Client: The target is a calcineurin-like phosphoesterase domain-containing protein from Lunatimonas, with this sequence: MEILLGKERAILLKEKAVWIPSRRSLLLADPHFGKAGHFRKAGIPIAESAHERDYHTLARLLADYRPAHVFFLGDLFHSAWNIQWEALESFLKHFTEATFHLIRGNHDVLPDSVYSSSILQVHNTCVQMGKLCLQHEPPLDLDTSTFFLCGHIHPGVTLKGRGRQRMTMPCFFLKGSTLILPAFGNLTGLYAMKPTPGDRVFLVTPTQVIPMNLSDKVGLDATSR

The starting design is a 63-residue minibinder: MWEIEEEFEEMMEKFWRKFKRFFSGGDGGKFSFFGINEEQLKDIAEYFFDQFREKIERRRRRR

Predicted starting complex, target first:
Amino acid sequence: MEILLGKERAILLKEKAVWIPSRRSLLLADPHFGKAGHFRKAGIPIAESAHERDYHTLARLLADYRPAHVFFLGDLFHSAWNIQWEALESFLKHFTEATFHLIRGNHDVLPDSVYSSSILQVHNTCVQMGKLCLQHEPPLDLDTSTFFLCGHIHPGVTLKGRGRQRMTMPCFFLKGSTLILPAFGNLTGLYAMKPTPGDRVFLVTPTQVIPMNLSDKVGLDATSR
Amino acid sequence: MWEIEEEFEEMMEKFWRKFKRFFSGGDGGKFSFFGINEEQLKDIAEYFFDQFREKIERRRRRR
Repeated sequence: MEILLGKERAILLKEKAVWIPSRRSLLLADPHFGKAGHFRKAGIPIAESAHERDYHTLARLLADYRPAHVFFLGDLFHSAWNIQWEALESFLKHFTEATFHLIRGNHDVLPDSVYSSSILQVHNTCVQMGKLCLQHEPPLDLDTSTFFLCGHIHPGVTLKGRGRQRMTMPCFFLKGSTLILPAFGNLTGLYAMKPTPGDRVFLVTPTQVIPMNLSDKVGLDATSR
Repeated sequence: MWEIEEEFEEMMEKFWRKFKRFFSGGDGGKFSFFGINEEQLKDIAEYFFDQFREKIERRRRRR
């Protein structure tokens, strides 16, 4: 699904990532690698292959797009180190054509030595990409001249059908000039967004990204005005 | 494996019929739910069915 952020083409991918062709850059938010390892140490029954799908998806994106840059928009790994960090690093090292960037989020709090010994280029502030600003959290104040690409929220949207059926699924969420990416990681929950007039919602399905028409009278009950 | 896959195909068809009834008006005419057509609605239904299938497969592997 292609959108314009100012003059920049942004391709919203069914893999819960954004491709910026002019910059050869792939963007994804909130992968949360290593989260399965934490749950198993805490005695929570989770499959060893819990991250396998996420790694497979990322490998396919890297093979298909061959980006010069990959940006993790925060929450790359679990907040405590575990052996799955070595799996993540080993995975990334296979893709020598890409420069991997981490824009630190609120849970990217491993010791600095872990980051400095890695292949990651770590940014503690937003990254400017032309008129785009890449950061973890949506901006607190509106900047009408800057387009933001963010994560953190884990956006979803609740679909309401006949008879009060309600189901929530991941989405890209565009509010003004701020695009909020869905969480890349499968082990993340969803935050149900409340769209208002002027917002744009893009549903993520296994096969495509679908723009919602929020002015459709049939569906407006889920988004009270 | 083939029996398991056949079981899920039957479950998916049953799930799709229920899902379609609640979200598409049920009589097969042109449907506009947030501008979503029937083919796109089926893709949405598959998203929710895949969540269900994944839970079942995880439980079976742990037994």

How does it sit on the target?

Consultant: It has two helices joined by a loop, but no reliable placement on the target. Nothing here has been assayed; all structures and effects on binding are a model's predictions. Each mutant is compared with the parent, meaning the best design so far.

Client: What about Phe23Leu in the binder's first helix, with Phe34Met in its loop?

Consultant: Neither phenylalanine has dependable contacts. The mutant scores below the parent. It swaps aromatic rings for other hydrophobic groups, but it has no clear placement either, so contacts cannot explain the result.

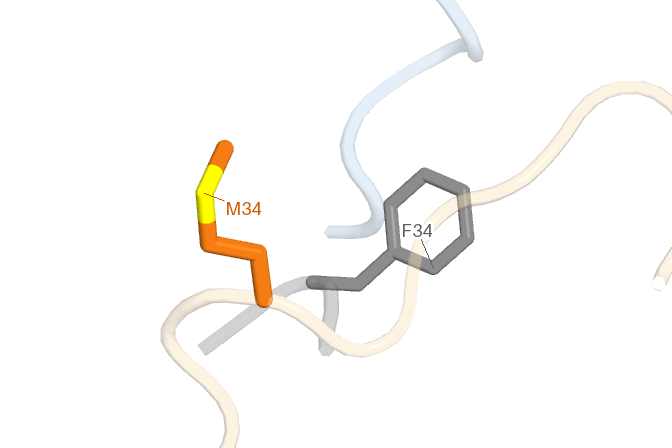
Phe34Met, with the old side chain gray and the new one orange; target residues, blue in close-ups, are too distant to appear. Here and below, any dashes link polar atoms that lie close in one sampled model; the text goes by what most predictions agree on, which may be fewer bonds.

Client: And Phe48Tyr, in the second helix?

Consultant: Phe48 has no identifiable partners in this parent. The replacement is expected to hurt. It adds a hydroxyl to the ring, but the binder's position remains too uncertain to say why that matters.

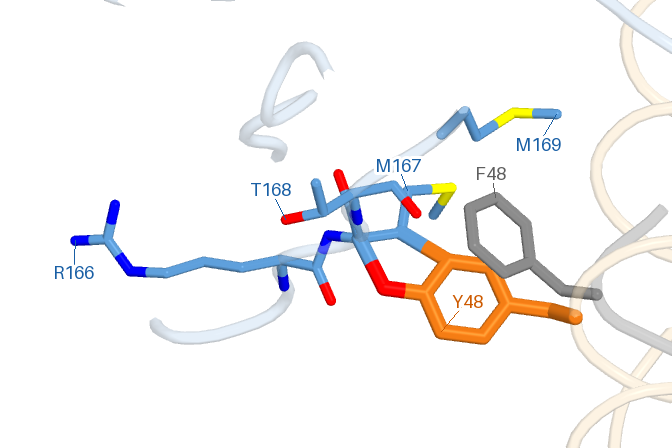
Phe48Tyr with target Arg166, Met167, Thr168 and Met169.

Client: What happens with Phe15Ile and Phe19Lys?

Consultant: Both sites lie in the first helix, without trustworthy contacts. The pair is predicted to be deleterious. Two rings go and a charge arrives, but no settled interface emerges to supply a reason.

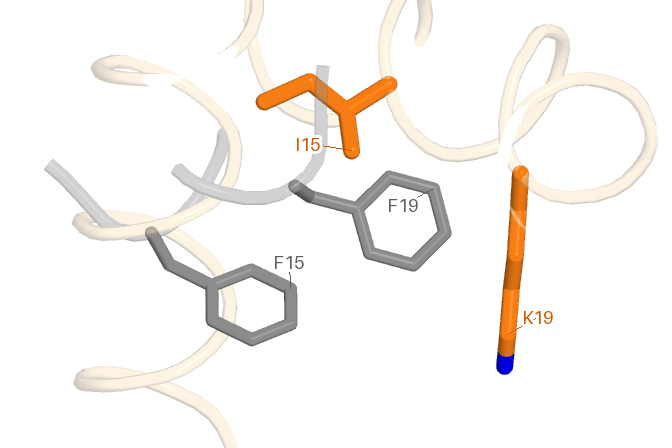
Phe15Ile and Phe19Lys, with no target residue near enough to show.

Client: How about Lys30Asp with Phe31Leu?

Consultant: These loop residues also lack assignable partners. The mutant is expected to enhance affinity and becomes the parent. The binder now has a credible placement, with its Leu31 against target Leu159 and its Asp30 grazing target Lys160. An acid may suit that lysine better than another positive charge, and leucine may fit the hydrophobic surface well, but their contributions cannot be separated.

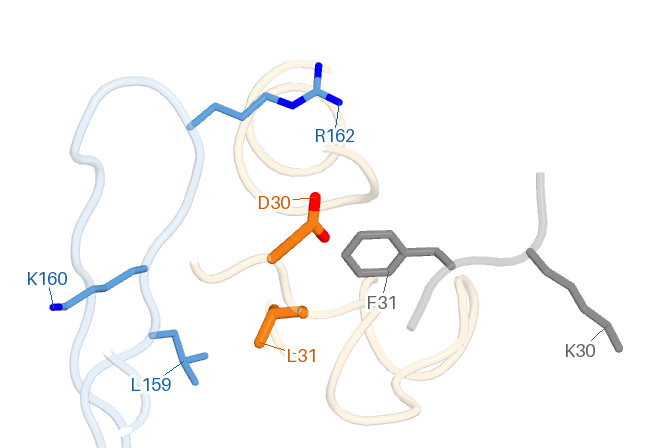
Lys30Asp and Phe31Leu with target Leu159, Lys160 and Arg162.

Client: What do Phe22Thr and Gly26Arg do?

Consultant: Phe22, in the first helix, rests against target Arg162 and Gln165 and shares a backbone-to-backbone hydrogen bond with Arg162. Gly26, in the loop, has no lasting contact. This mutant scores above the parent, so both replacements carry forward. Thr22 keeps the hydrogen bond and lies against target Gly161 and Gln165, while Arg26 just brushes target Arg162. Binder Phe33 also gains contact with target Leu220. A small polar threonine may suit this polar stretch, though neither replacement is isolated.

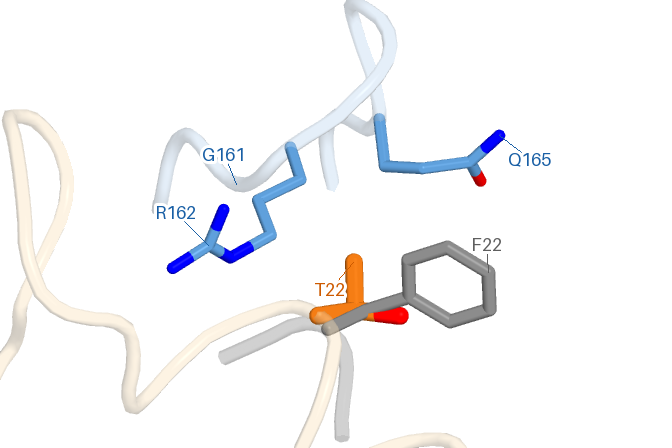
Phe22Thr with target Gly161, Arg162 and Gln165.

Client: And Phe48Leu together with Glu54Asp?

Consultant: Phe48 now nestles against target Leu159, Met167, Thr168 and Met169. Further along the second helix, Glu54 forms a salt bridge with target Arg53. The pair is expected to reduce affinity sharply. The binder can no longer be placed reliably, perhaps because leucine covers less of that largely hydrophobic patch, although either replacement could contribute.

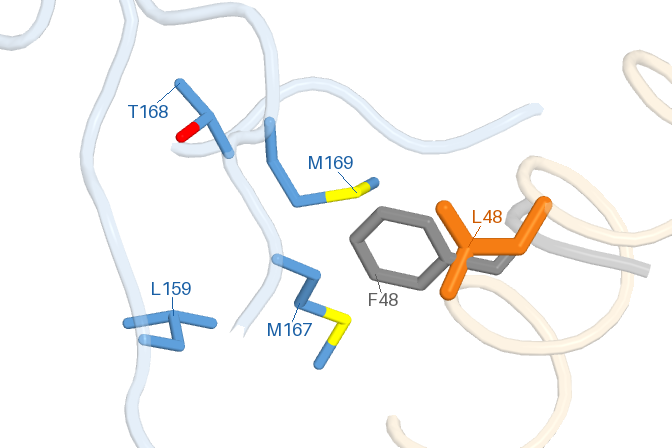
Phe48Leu with target Leu159, Met167, Thr168 and Met169.

Client: What about Glu54Asp alone?

Consultant: This changes only the acid paired with target Arg53. It is predicted to diminish binding. Asp54 keeps the salt bridge, so the contacts offer no obvious cause; its shorter reach may give poorer geometry. The loss is smaller than in the double mutant, suggesting that Phe48Leu adds harm there.

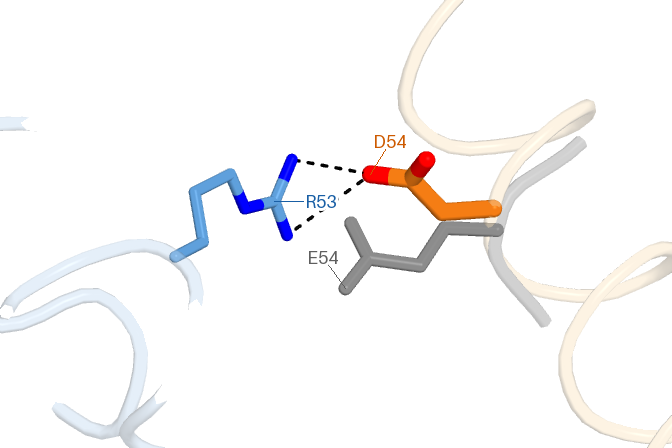
Glu54Asp with target Arg53.

Client: How does Phe19Ile with Phe48Trp fare?

Consultant: Binder Phe19 leans on target Met167, part of the patch that binder Phe48 covers. The mutant scores far below the parent and has no dependable placement. Isoleucine may leave a gap, or tryptophan may be too bulky, but the blame cannot be divided.

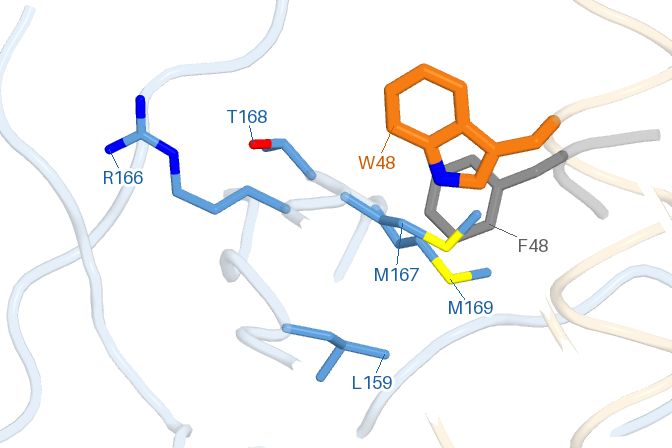
Phe48Trp with target Leu159, Arg166, Met167, Thr168 and Met169.

Client: What about Phe23Leu with Asp43Pro?

Consultant: Phe23 spreads across target Leu159, Lys160, Gly161, Gln165 and Met167. Asp43, in the second helix, meets target Thr205 and hydrogen-bonds to target Thr207 and Gln208. The combination is predicted to be strongly deleterious, and the binder's position becomes uncertain. Proline lacks a hydrogen-bonding side chain and tends to disrupt helices, while leucine offers less surface than phenylalanine. Either could matter.

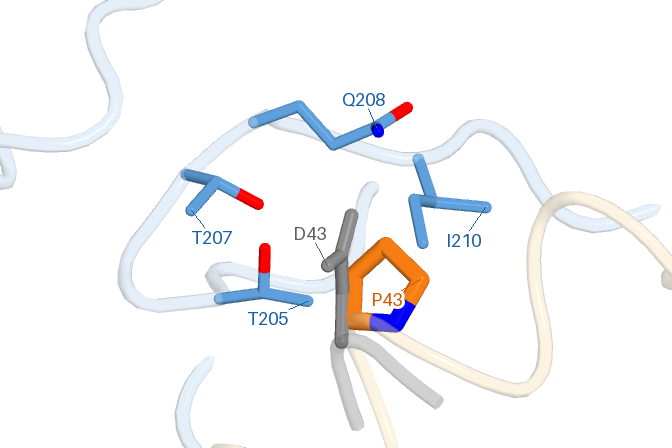
Asp43Pro with target Thr205, Thr207, Gln208 and Ile210.

Client: And Arg21Leu with Phe48Arg?

Consultant: Arg21, in the first helix, only skims target Arg162, while Phe48 occupies its hydrophobic patch. This mutant is expected to hurt badly. Leu21 skims the same arginine, but Arg48 retains packing only with target Met167. Binder Phe23 loses target Leu159, and binder Phe33 loses target Leu220. New contacts from binder Ile44 to target Met167 and binder Arg62 to target Pro45 apparently fail to compensate. Putting a charge on the hydrophobic patch seems the likelier cause, though it is not isolated.

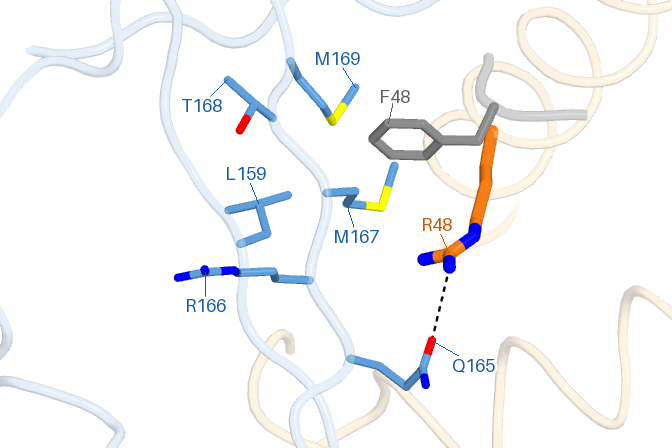
Phe48Arg with target Leu159 and Gln165 through Met169.

Client: What comes of Arg26Trp and Gln40Asn?

Consultant: Arg26 has only glancing contact with target Arg162, and Gln40, in the second helix, lies against target Ile210. The pair is predicted to diminish binding greatly, leaving no trustworthy placement. The shorter asparagine might not reach that isoleucine, or tryptophan might disturb the loop.

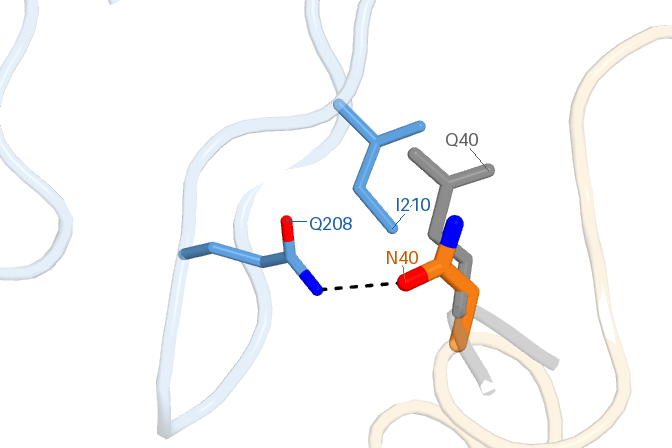
Gln40Asn with target Gln208 and Ile210.

Client: How about Phe34Tyr with Tyr47Lys?

Consultant: Phe34 rests on target Met212 and Leu214, and its backbone hydrogen-bonds to that of target Asn213. Tyr47, in the second helix, covers target Met169, Pro170 and Pro206. The mutant scores far below the parent, and its interface is no longer defined. Aromatic rings stack well against prolines, so lysine may be a poor substitute, but the added hydroxyl at position 34 could also contribute.

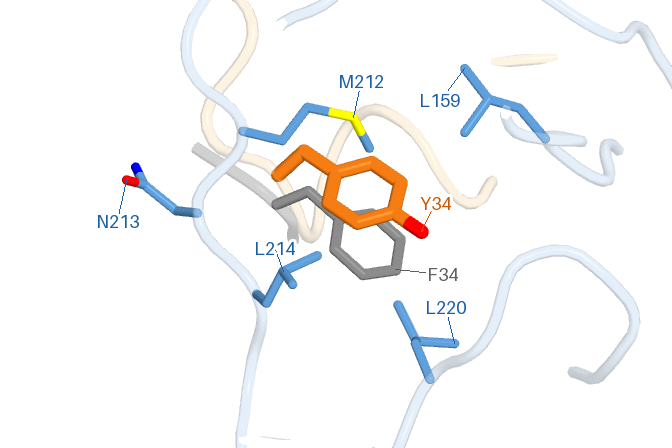
Phe34Tyr with target Leu159, Met212, Asn213, Leu214 and Leu220.

Client: What does Arg26Ser do?

Consultant: It removes the binder arginine that brushes target Arg162. The replacement is predicted to boost binding, and this mutant becomes the parent. Ser26 lightly touches target Lys160, Gly161 and Arg162, and the binder shifts. Backbone hydrogen bonds appear from binder Ser24 to target Arg162, and from binder Asp27 and Gly29 to target Ser215. In exchange, binder Leu31, Phe33 and Phe34 lose their packing against target Leu159, Leu220 and Met212, respectively. A small uncharged residue probably lets the loop settle beside this positively charged stretch.

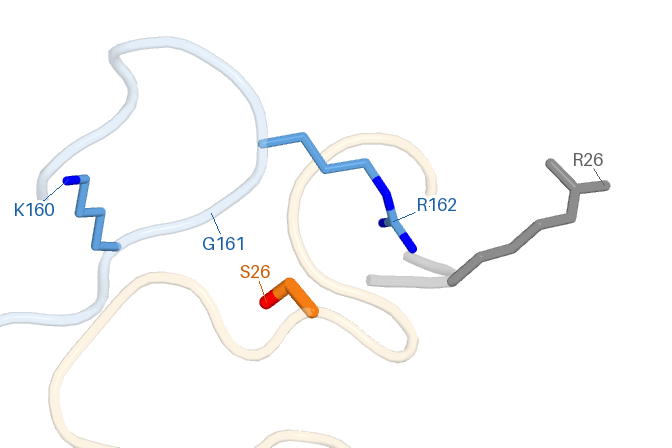
Arg26Ser with target Lys160, Gly161 and Arg162.

Client: And Asp27Glu?

Consultant: Asp27, in the loop, has that backbone hydrogen bond to target Ser215. The replacement is predicted to be neutral, and the parent stays. Glu27 merely grazes target Ser215 and Asp216, but binder Gly29 gains a backbone-to-backbone hydrogen bond with target Lys160, and binder Asp30 meets target Val218. The gains may offset the loss.

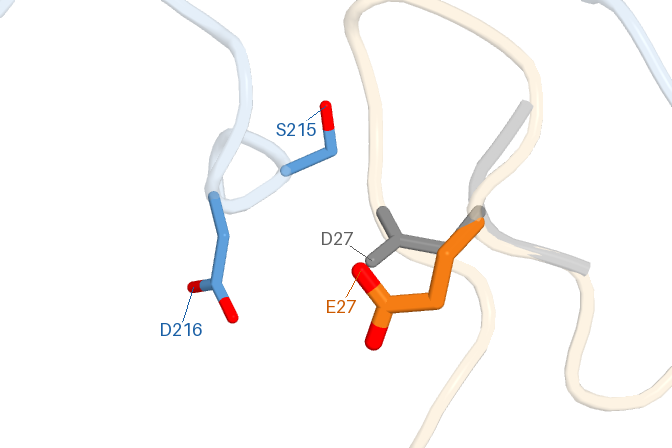
Asp27Glu with target Ser215 and Asp216.

Client: What about Phe34Leu?

Consultant: Since the shift, Phe34 hardly reaches target Asn213. The mutant scores about level with the parent and is not kept. Leu34 has no persistent target contact, which suggests that the ring contributes little in this arrangement.

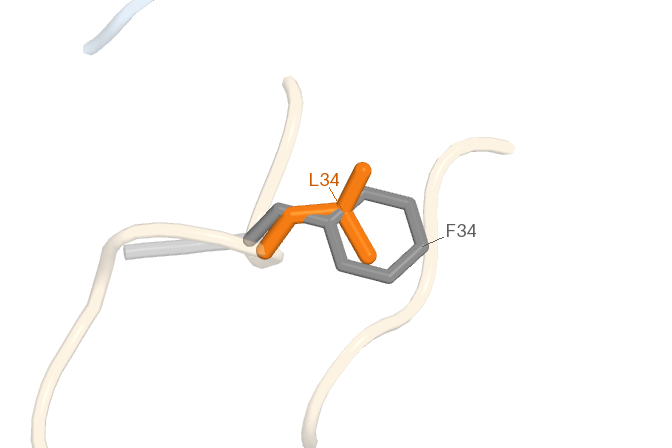
Phe34Leu, with no target residue near enough to show.

Client: And Gly29Ser with Ser32Asp?

Consultant: Both loop residues make backbone hydrogen bonds, Gly29 to target Ser215 and Ser32 to the backbone of target Asn213. The pair is expected to reduce affinity greatly. Ser29 only brushes target Lys160, and Asp32 finds no stable partner. Binder Ser24 and Asp27 lose their hydrogen bonds to target Arg162 and Ser215, and binder Asp30 leaves target Pro195. The loop may need a backbone shape that glycine adopts easily, or it may not tolerate another charge.

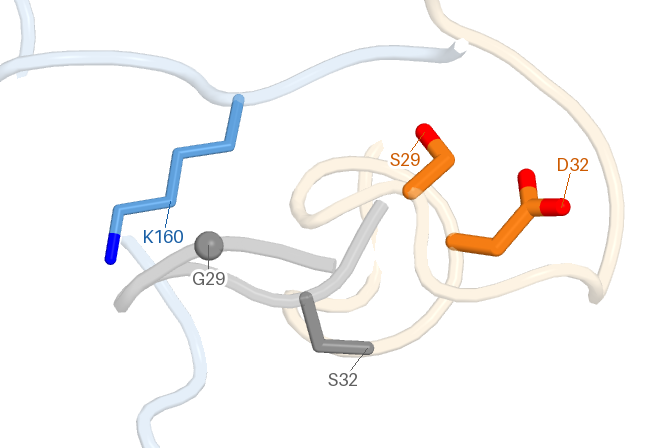
Gly29Ser and Ser32Asp with target Lys160.

Client: Which design is best overall?

Consultant: The one carrying Phe22Thr, Gly26Ser, Lys30Asp and Phe31Leu relative to the start. It scores far above the starting design, and its interface is predicted with confidence.

Its sequence is: MWEIEEEFEEMMEKFWRKFKRTFSGSDGGDLSFFGINEEQLKDIAEYFFDQFREKIERRRRRR

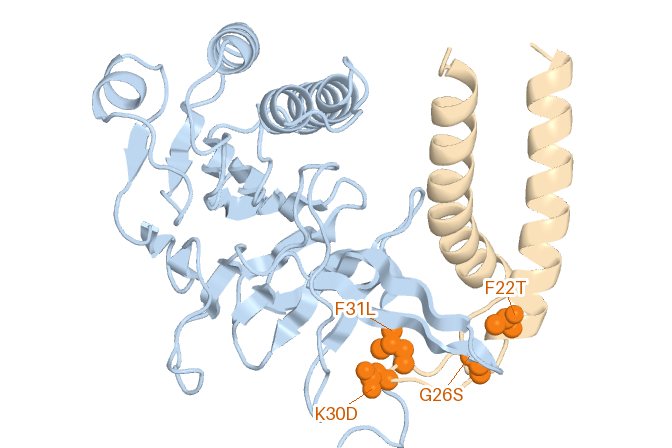
The final complex, with the target pale blue, the binder pale orange and side chains that differ from the start as orange spheres.

Client: So what does this target want from a binder?

Consultant: The predictions favor hydrophobic cover for the target's strands. Binder Phe19, Phe23 and Phe48 gather around target Met167, with the latter two also reaching target Leu159, while binder Tyr47 covers target Met169, Pro170 and Pro206. Binder Leu31, Phe33 and Ile36 meet target Met212, and binder Ile44 lies on target Met169, Leu203 and Ile210.

Around that core, they favor binder Gln40 against target Ile210, binder Asp43 hydrogen-bonding to target Thr207 and Gln208, and glutamate over aspartate at binder position 54 for target Arg53. They also favor backbone hydrogen bonds to target Arg162, Asn213 and Ser215, from a binder segment with small residues at Thr22, Ser26, Gly29 and Ser32. In the final arrangement, binder position 27 tolerates glutamate and position 34 tolerates leucine.

The clearest things to avoid are arginine at binder position 26, a shorter acid at 54, and replacing Phe48, since every mutant that changes it scores below its parent. Proline at 43, lysine at 47, losing the rings at 19 or 23, and altering Gly29 or Ser32 also look unfavorable, though that evidence comes only from paired replacements.